# Side chain by side chain: a minibinder against RusA

The surface this binder covered was built largely from two stretches of its target. One was a polar loop offering asparagine, serine and glutamine. The other carried a tyrosine, an asparagine, a valine and a pair of negatively charged aspartates. Both belong to the crossover junction endodeoxyribonuclease RusA, from Enterobacterales.

Target sequence: MKTYNLKLPWPPSNNTYWRHTKRSHYISEKGITYRQQISNIIQQQNLNISTQSRIKISITANPPDRRQRDLDNLPKAVFDSLTYANFWVDDGQIDDMRIRRGERVSGGYLDVQIWELET

The starting design, a helical minibinder of 82 residues: DEAEFQRLSQKTSWPLEDAERFIELLAKRNGFFSPKEIKELKKMLRADYREGKKKAGGKPGYRTSRRAIARILREVREKRNQ

Every structure and binding outcome described here was predicted by computer, with nothing measured in a lab. A script chose the mutations, and each variant was built on, and compared with, the best design so far.

## F5→V

With F5→V built into the binder, the target was predicted to find it a far looser partner. In helix 1, F5 had rested against the target's N86, and with valine there was no reliable model of the complex. Valine is also hydrophobic, but probably lacked the reach and broad face of the ring. The starting design stayed in place.

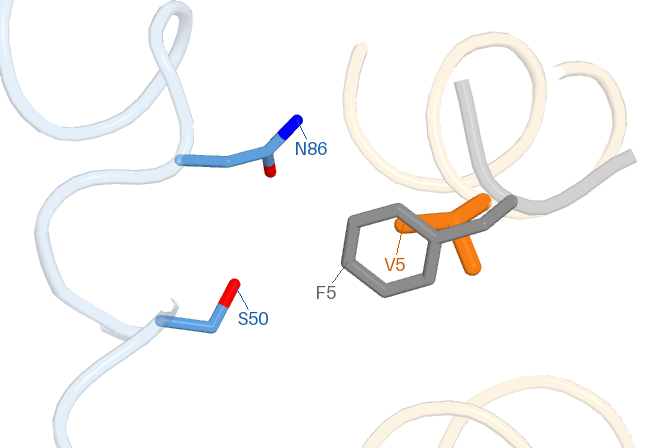
F5→V near target S50 and N86, with the old side chain in gray, the new one in orange and target residues in blue. Dashes in these pictures mark polar contacts in a single prediction; a bond that most other predictions lack is treated as absent in the text.

## F33→Y

Think of F33→Y as a predicted upgrade to binding. This binder loop residue already lay against the target's Q52. Tyrosine kept that packing and added a hydrogen bond, plausibly because its hydroxyl suits a glutamine amide.

The binder's N30 changed partners too, giving up its packing against Q52 and its hydrogen bond to the target's S50 backbone. It now bonded to the backbone of target I49 and, through its own backbone, to Q52. Y33 was carried forward.

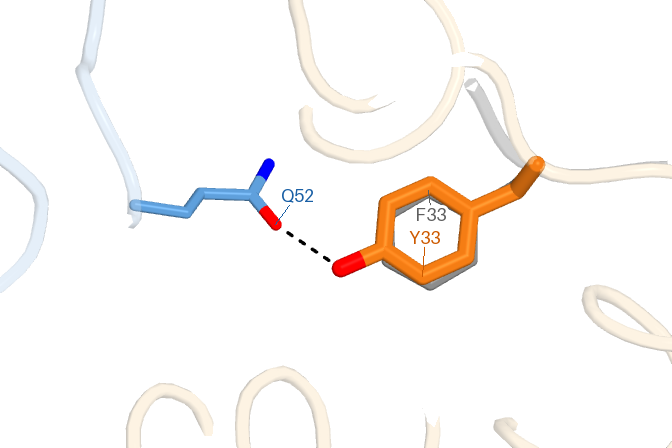
F33→Y beside the target's Q52.

## N30→A

N30→A probably made a better binder, going by the prediction. In helix 2, asparagine's hydrogen bonds to the target's I49 and Q52 disappeared, and alanine only grazed Q52. However, the binder's R77 gained a hydrogen bond to that glutamine. Alanine favors helices and is easy to strip of water, so it may have let its neighbors settle more comfortably. A30 joined Y33 in the best design so far.

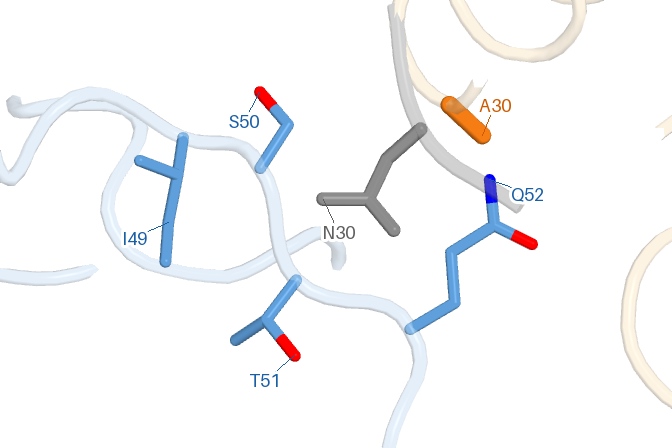
N30→A alongside target I49, S50, T51 and Q52.

## R77→A

For R77→A, the computed consequence was a loss in binding. From helix 4, arginine had packed against the target's Q52 and hydrogen-bonded to both its side chain and its backbone. Alanine, short and without side-chain donors, kept no lasting contact with the target, which likely explained the decline. R77 was retained.

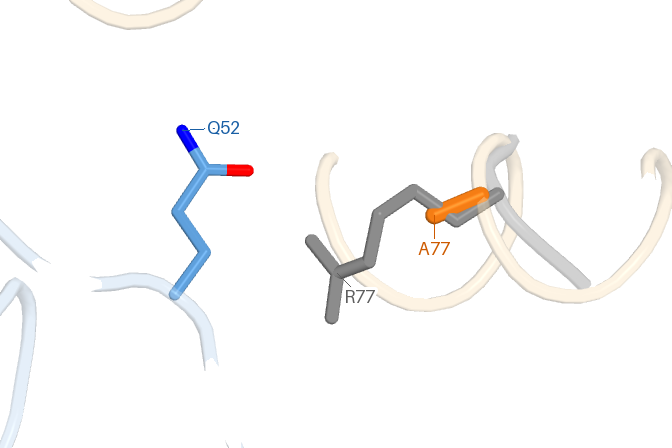
R77→A near the target's Q52.

## R66→N

R66→N left the design a far weaker binder in the prediction. R66, also in helix 4, had lain against the target's T83 and D90 while hydrogen-bonding to the backbone of V89. The asparagine variant could not be placed on the target with confidence. Its amide can donate hydrogen bonds, but was presumably too close to the helix to span that patch. R66 stayed.

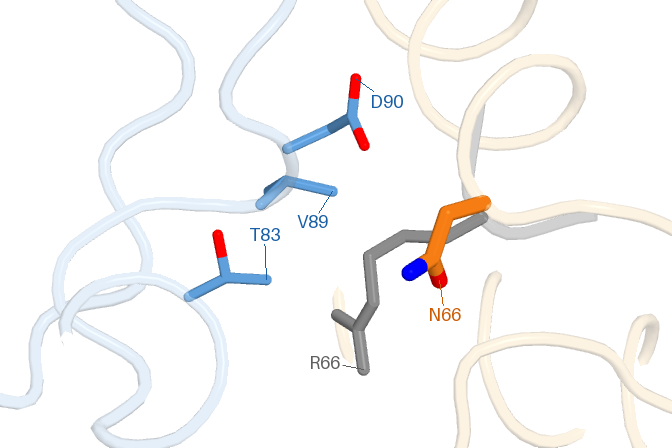
R66→N, overlaid on the earlier design's pose, with target T83, V89 and D90.

## Y33→E

On this prediction, Y33→E would make binding much weaker. The loop tyrosine's packing and hydrogen bond with target Q52 vanished, and glutamate found no steady partner. The binder's R77 also lost its hydrogen bonds to Q52, and R29 its bond to target S50. New packing between binder R74 and target R54 did not compensate. The ring seemed to help seat this whole region, and Y33 was kept.

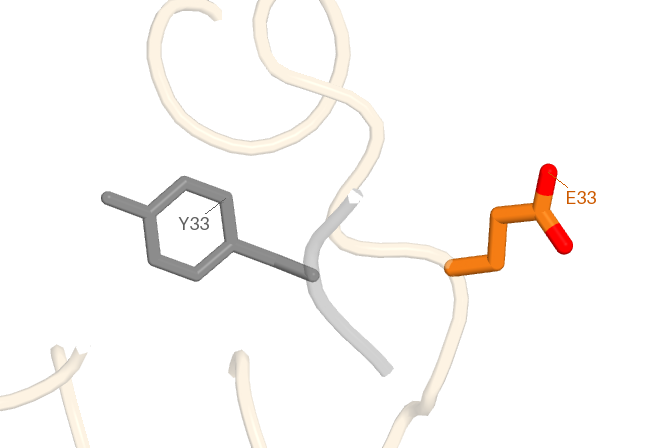
Y33→E, with the old binder overlaid on the new pose and no target residue near enough to draw.

## R67→P

Once R67→P was introduced, the target was expected to hold the binder far more loosely. In the best design so far, R67 of helix 4 packed against the target's D90 and formed salt bridges with D90 and D91. Proline gave no dependable bound arrangement and was dropped. It removes the positive charge and tends to disrupt helices, and either effect could have contributed.

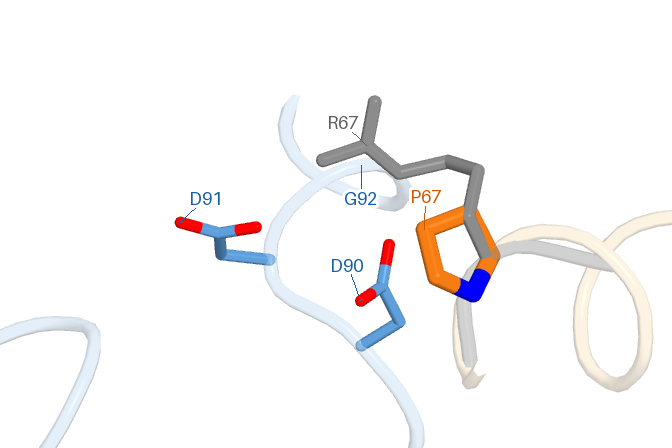
R67→P, overlaid on the earlier design's pose, with target D90, D91 and G92.

## R67→F

R67→F amounted to a steep downgrade in modelled binding, again without a convincing complex. Phenylalanine is large and fits a helix much better than proline, but cannot replace the salt bridges to the target's D90 and D91. Together, the two variants suggested that this acidic patch called for positive charge. Arginine remained.

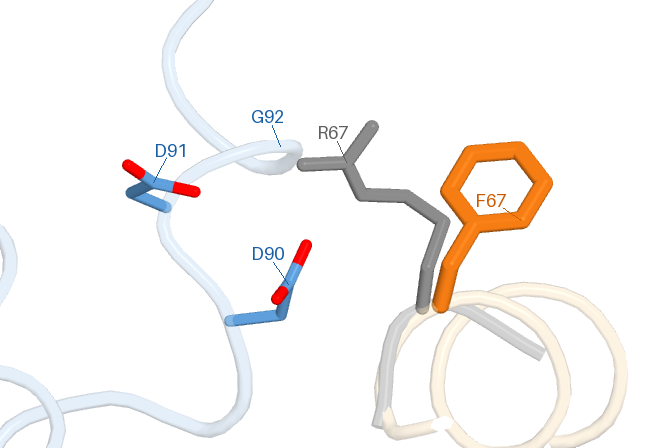
R67→F, superimposed on the earlier design's pose, near target D90, D91 and G92.

## R29→E

The prediction marked R29→E as probably a much worse binder. From helix 2, R29 had hydrogen-bonded to the target's S50 and the backbone of N48. With glutamate, the binder's placement became uncertain. A shorter, negative side chain cannot donate a hydrogen bond to a backbone carbonyl, which may have cost it the grip on this loop. The mutation was discarded.

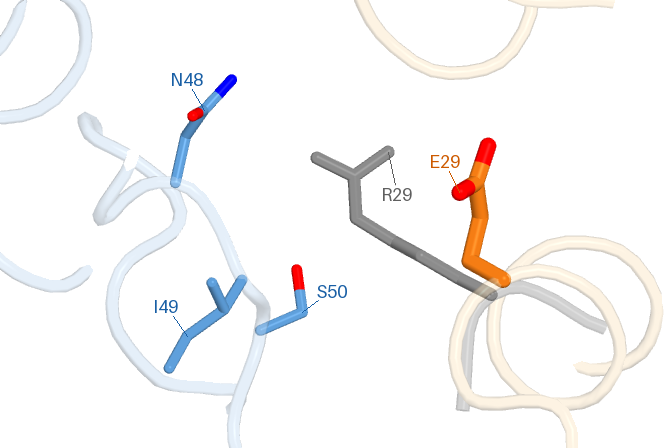
R29→E, overlaid on the earlier design's pose, with target N48, I49 and S50.

## S9→Q

S9→Q brought a large predicted loss in complex formation. S9 in helix 1 had hydrogen-bonded to the target's N86, whereas the glutamine variant yielded no trustworthy docked structure. Glutamine is polar too, but its extra length may have crowded the interface or carried the amide past its partner. Serine stayed.

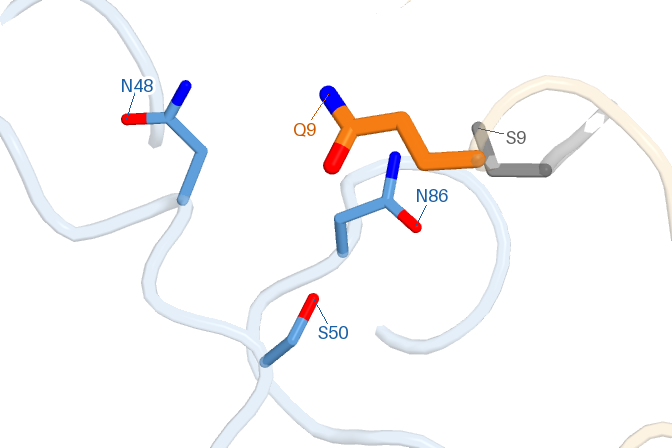
S9→Q with the target's N48, S50 and N86.

## T12→S

T12→S left the design a stronger predicted binder. T12, in the loop after helix 1, had leaned on the target's Y84 in the starting design, but by now had no consistent contact. Serine merely brushed Y84, so the contacts did not explain the gain from removing a methyl group. S12 was carried forward with A30 and Y33.

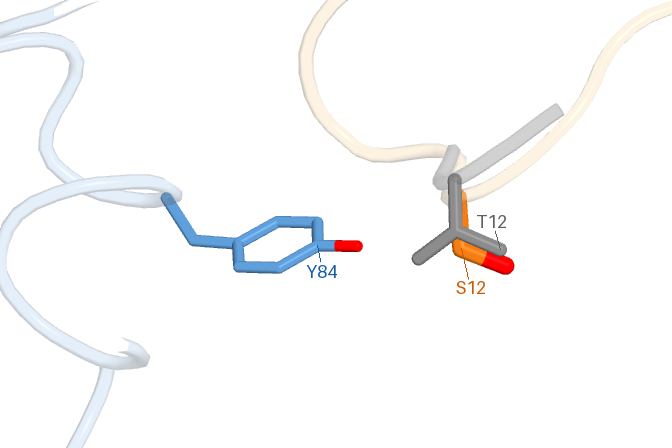
T12→S next to the target's Y84.

## K11→S

By the computation, K11→S would make binding about the same. Lysine in this binder loop had only skimmed the target's Y84, while the serine residue hydrogen-bonded to it through its own backbone. That extra bond brought no clear benefit, and the best design so far kept K11.

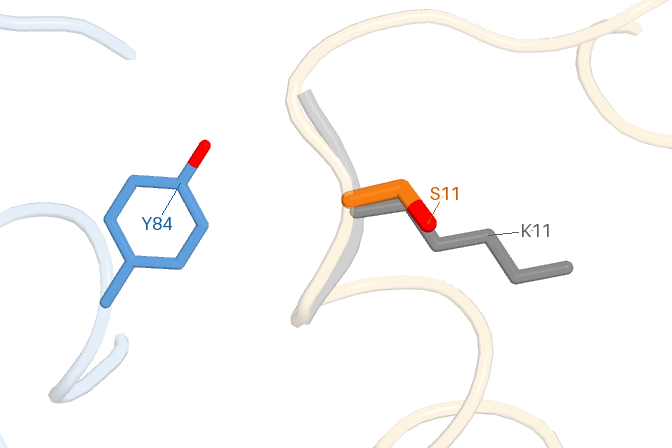
K11→S beside the target's Y84.

## S9→N

Given S9→N, the target was predicted to find the binder a much looser partner. In place of serine's hydrogen bond to target N86, there was no credible bound structure. Asparagine is shorter than glutamine yet still bulkier than serine, so even this amide may have been a poor geometric fit. S9 was retained.

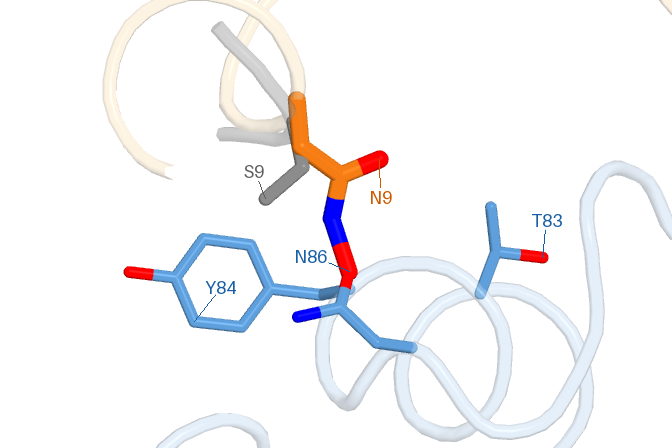
S9→N near target T83, Y84 and N86.

## S9→A

Consider S9→A a major downgrade to predicted binding. Alanine hardly reached the target's N86, and the hydrogen bond was gone. So were the bonds from binder Q10 to the target's Y84 backbone and from binder R29 to target S50, although the binder's R66 and A70 gained packing against target V89.

Bulk could not explain this result. Taken with the two amides, it suggested that position 9 needed both small size and a well-placed hydroxyl. Serine stayed.

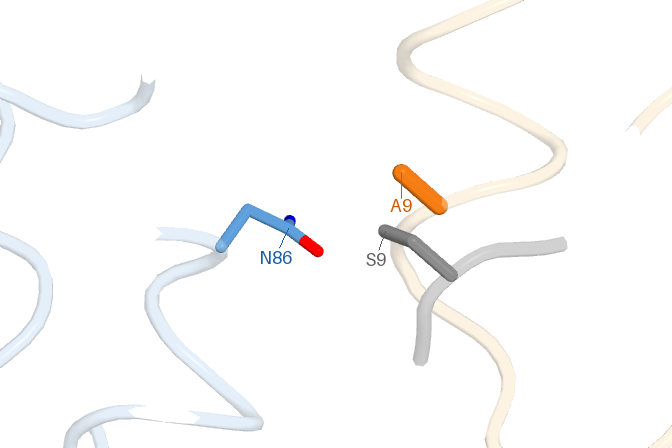
S9→A beside the target's N86.

## N81→D

N81→D was probably a neutral change for binding, according to the model. Near the end of helix 4, asparagine had made only glancing contact with the target's T119, and aspartate made none that persisted. The position seemed too peripheral for the new charge to matter. The mutation was not adopted.

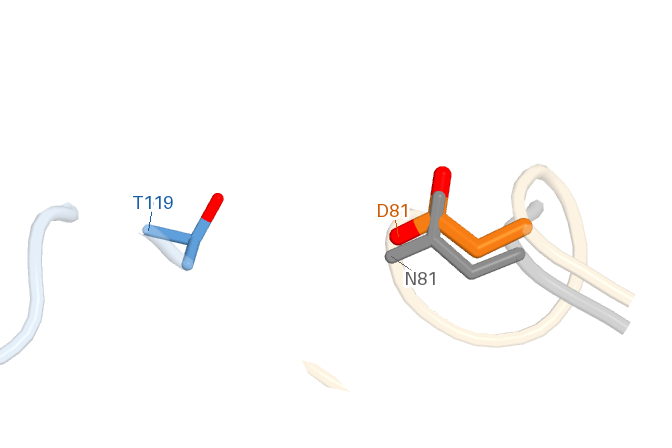
N81→D near the target's T119.

## F5→T

The modelled result of F5→T was a heavy loss in binding. Without the ring that had packed against target N86, the complex could not be modelled reliably. Threonine resembles valine in shape but is polar, and their shared outcome pointed to the missing large, flat side chain as the likely cause. F5 was kept.

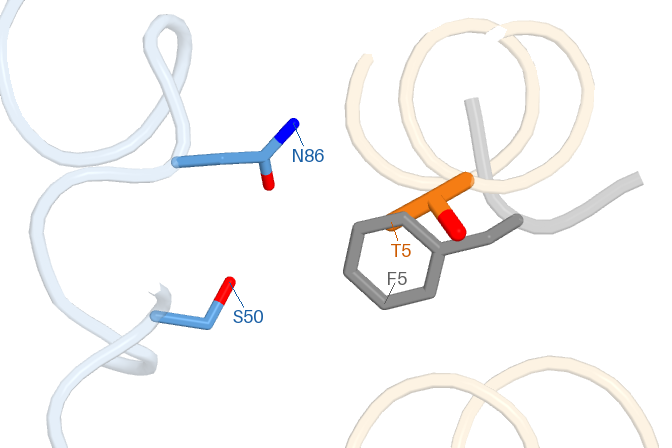
F5→T with the target's S50 and N86.

## R66→T

R66→T left the binder with far weaker expected binding. Arginine had packed against target T83 and D90 and bonded to the V89 backbone, whereas the threonine variant had no well-defined position on the target. Like asparagine, threonine is short and uncharged, so lost reach, lost charge near D90, or both could have been responsible. R66 remained.

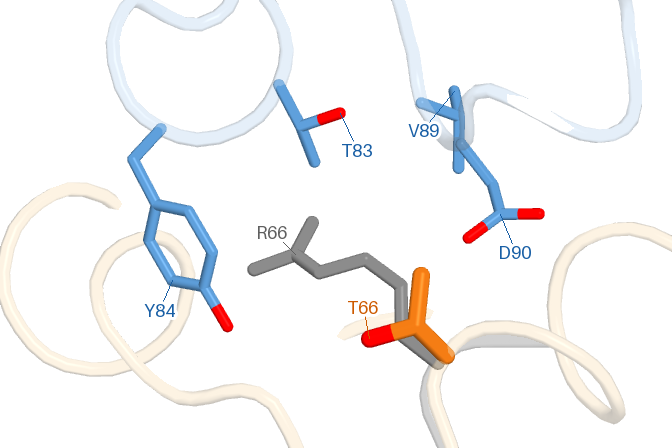
R66→T, overlaid on the earlier design's pose, with target T83, Y84, V89 and D90.

## A70→R

On this prediction, A70→R would weaken binding greatly. A70 in helix 4 had sat against the target's D90. Arginine kept that packing, extended it to target G92 and Q93, and added a salt bridge to D90, but the binder's R77 lost a hydrogen bond to target Q52. The new contacts alone would have suggested a gain. Perhaps a long side chain in an alanine-sized space nudged the helix out of position. A70 was retained.

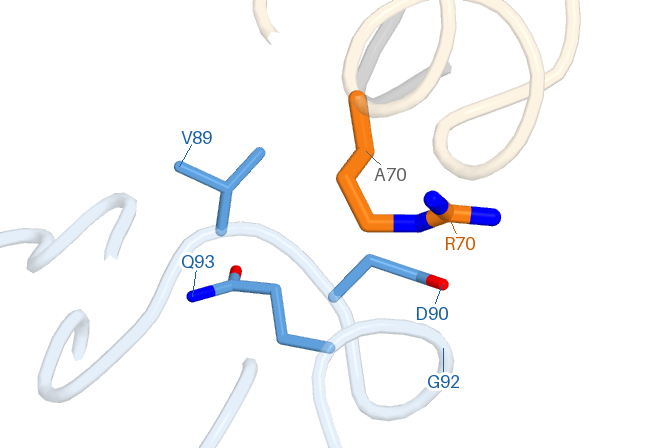
A70→R among target V89, D90, G92 and Q93.

## T12→S, N30→A and F33→Y together

The best design overall carried these three mutations. It was predicted to bind far better than the starting design, with a confidently modelled interface.

Final sequence: DEAEFQRLSQKSSWPLEDAERFIELLAKRAGFYSPKEIKELKKMLRADYREGKKKAGGKPGYRTSRRAIARILREVREKRNQ

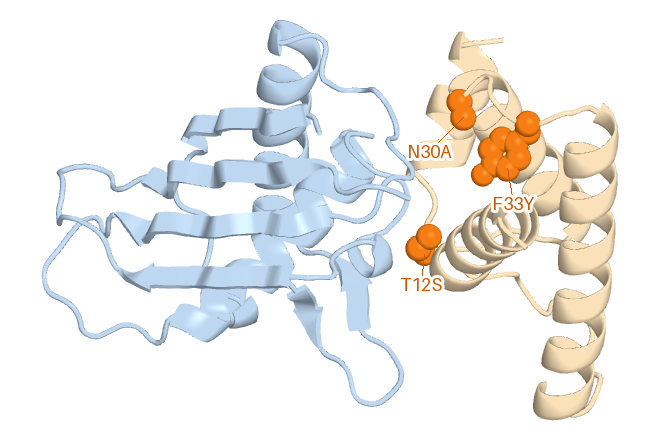
The whole final complex, with the target in pale blue, the binder in pale orange and side chains that differ from the start as orange spheres.

## What this target wants from a binder

At the target's polar loop, the predictions favored surrounding Q52. Binder Y33 supplied a ring and a hydrogen bond, while R77 reached both the glutamine's side chain and its backbone. Arginine at binder position 29 held target N48 and S50, and alanine was preferred to asparagine at position 30. Binder L26 and L73 also contacted target Q52 and V89, and binder E78 formed a salt bridge with target R54, though no variant tested these.

Along the other stretch, the predictions favored long, positive side chains on helix 4: R66 across target T83, V89 and D90, and R67 against target D90 and D91. A small residue at position 70 went with them. The target's N86 was best served by a large ring at binder position 5 and serine at position 9. Near target Y84, binder Q10 contributed an untested hydrogen bond, and serine beat threonine at position 12 for reasons that remained unclear.

The predictions argued against shortening or neutralizing the arginines at 66, 67 and 77, placing glutamate at 29 or 33, shrinking F5, swapping S9 for an amide or alanine, and putting a bulky arginine at 70. Extra contacts were no guarantee of progress: the favored side chains appeared to suit their own spot while leaving the rest of the interface well seated.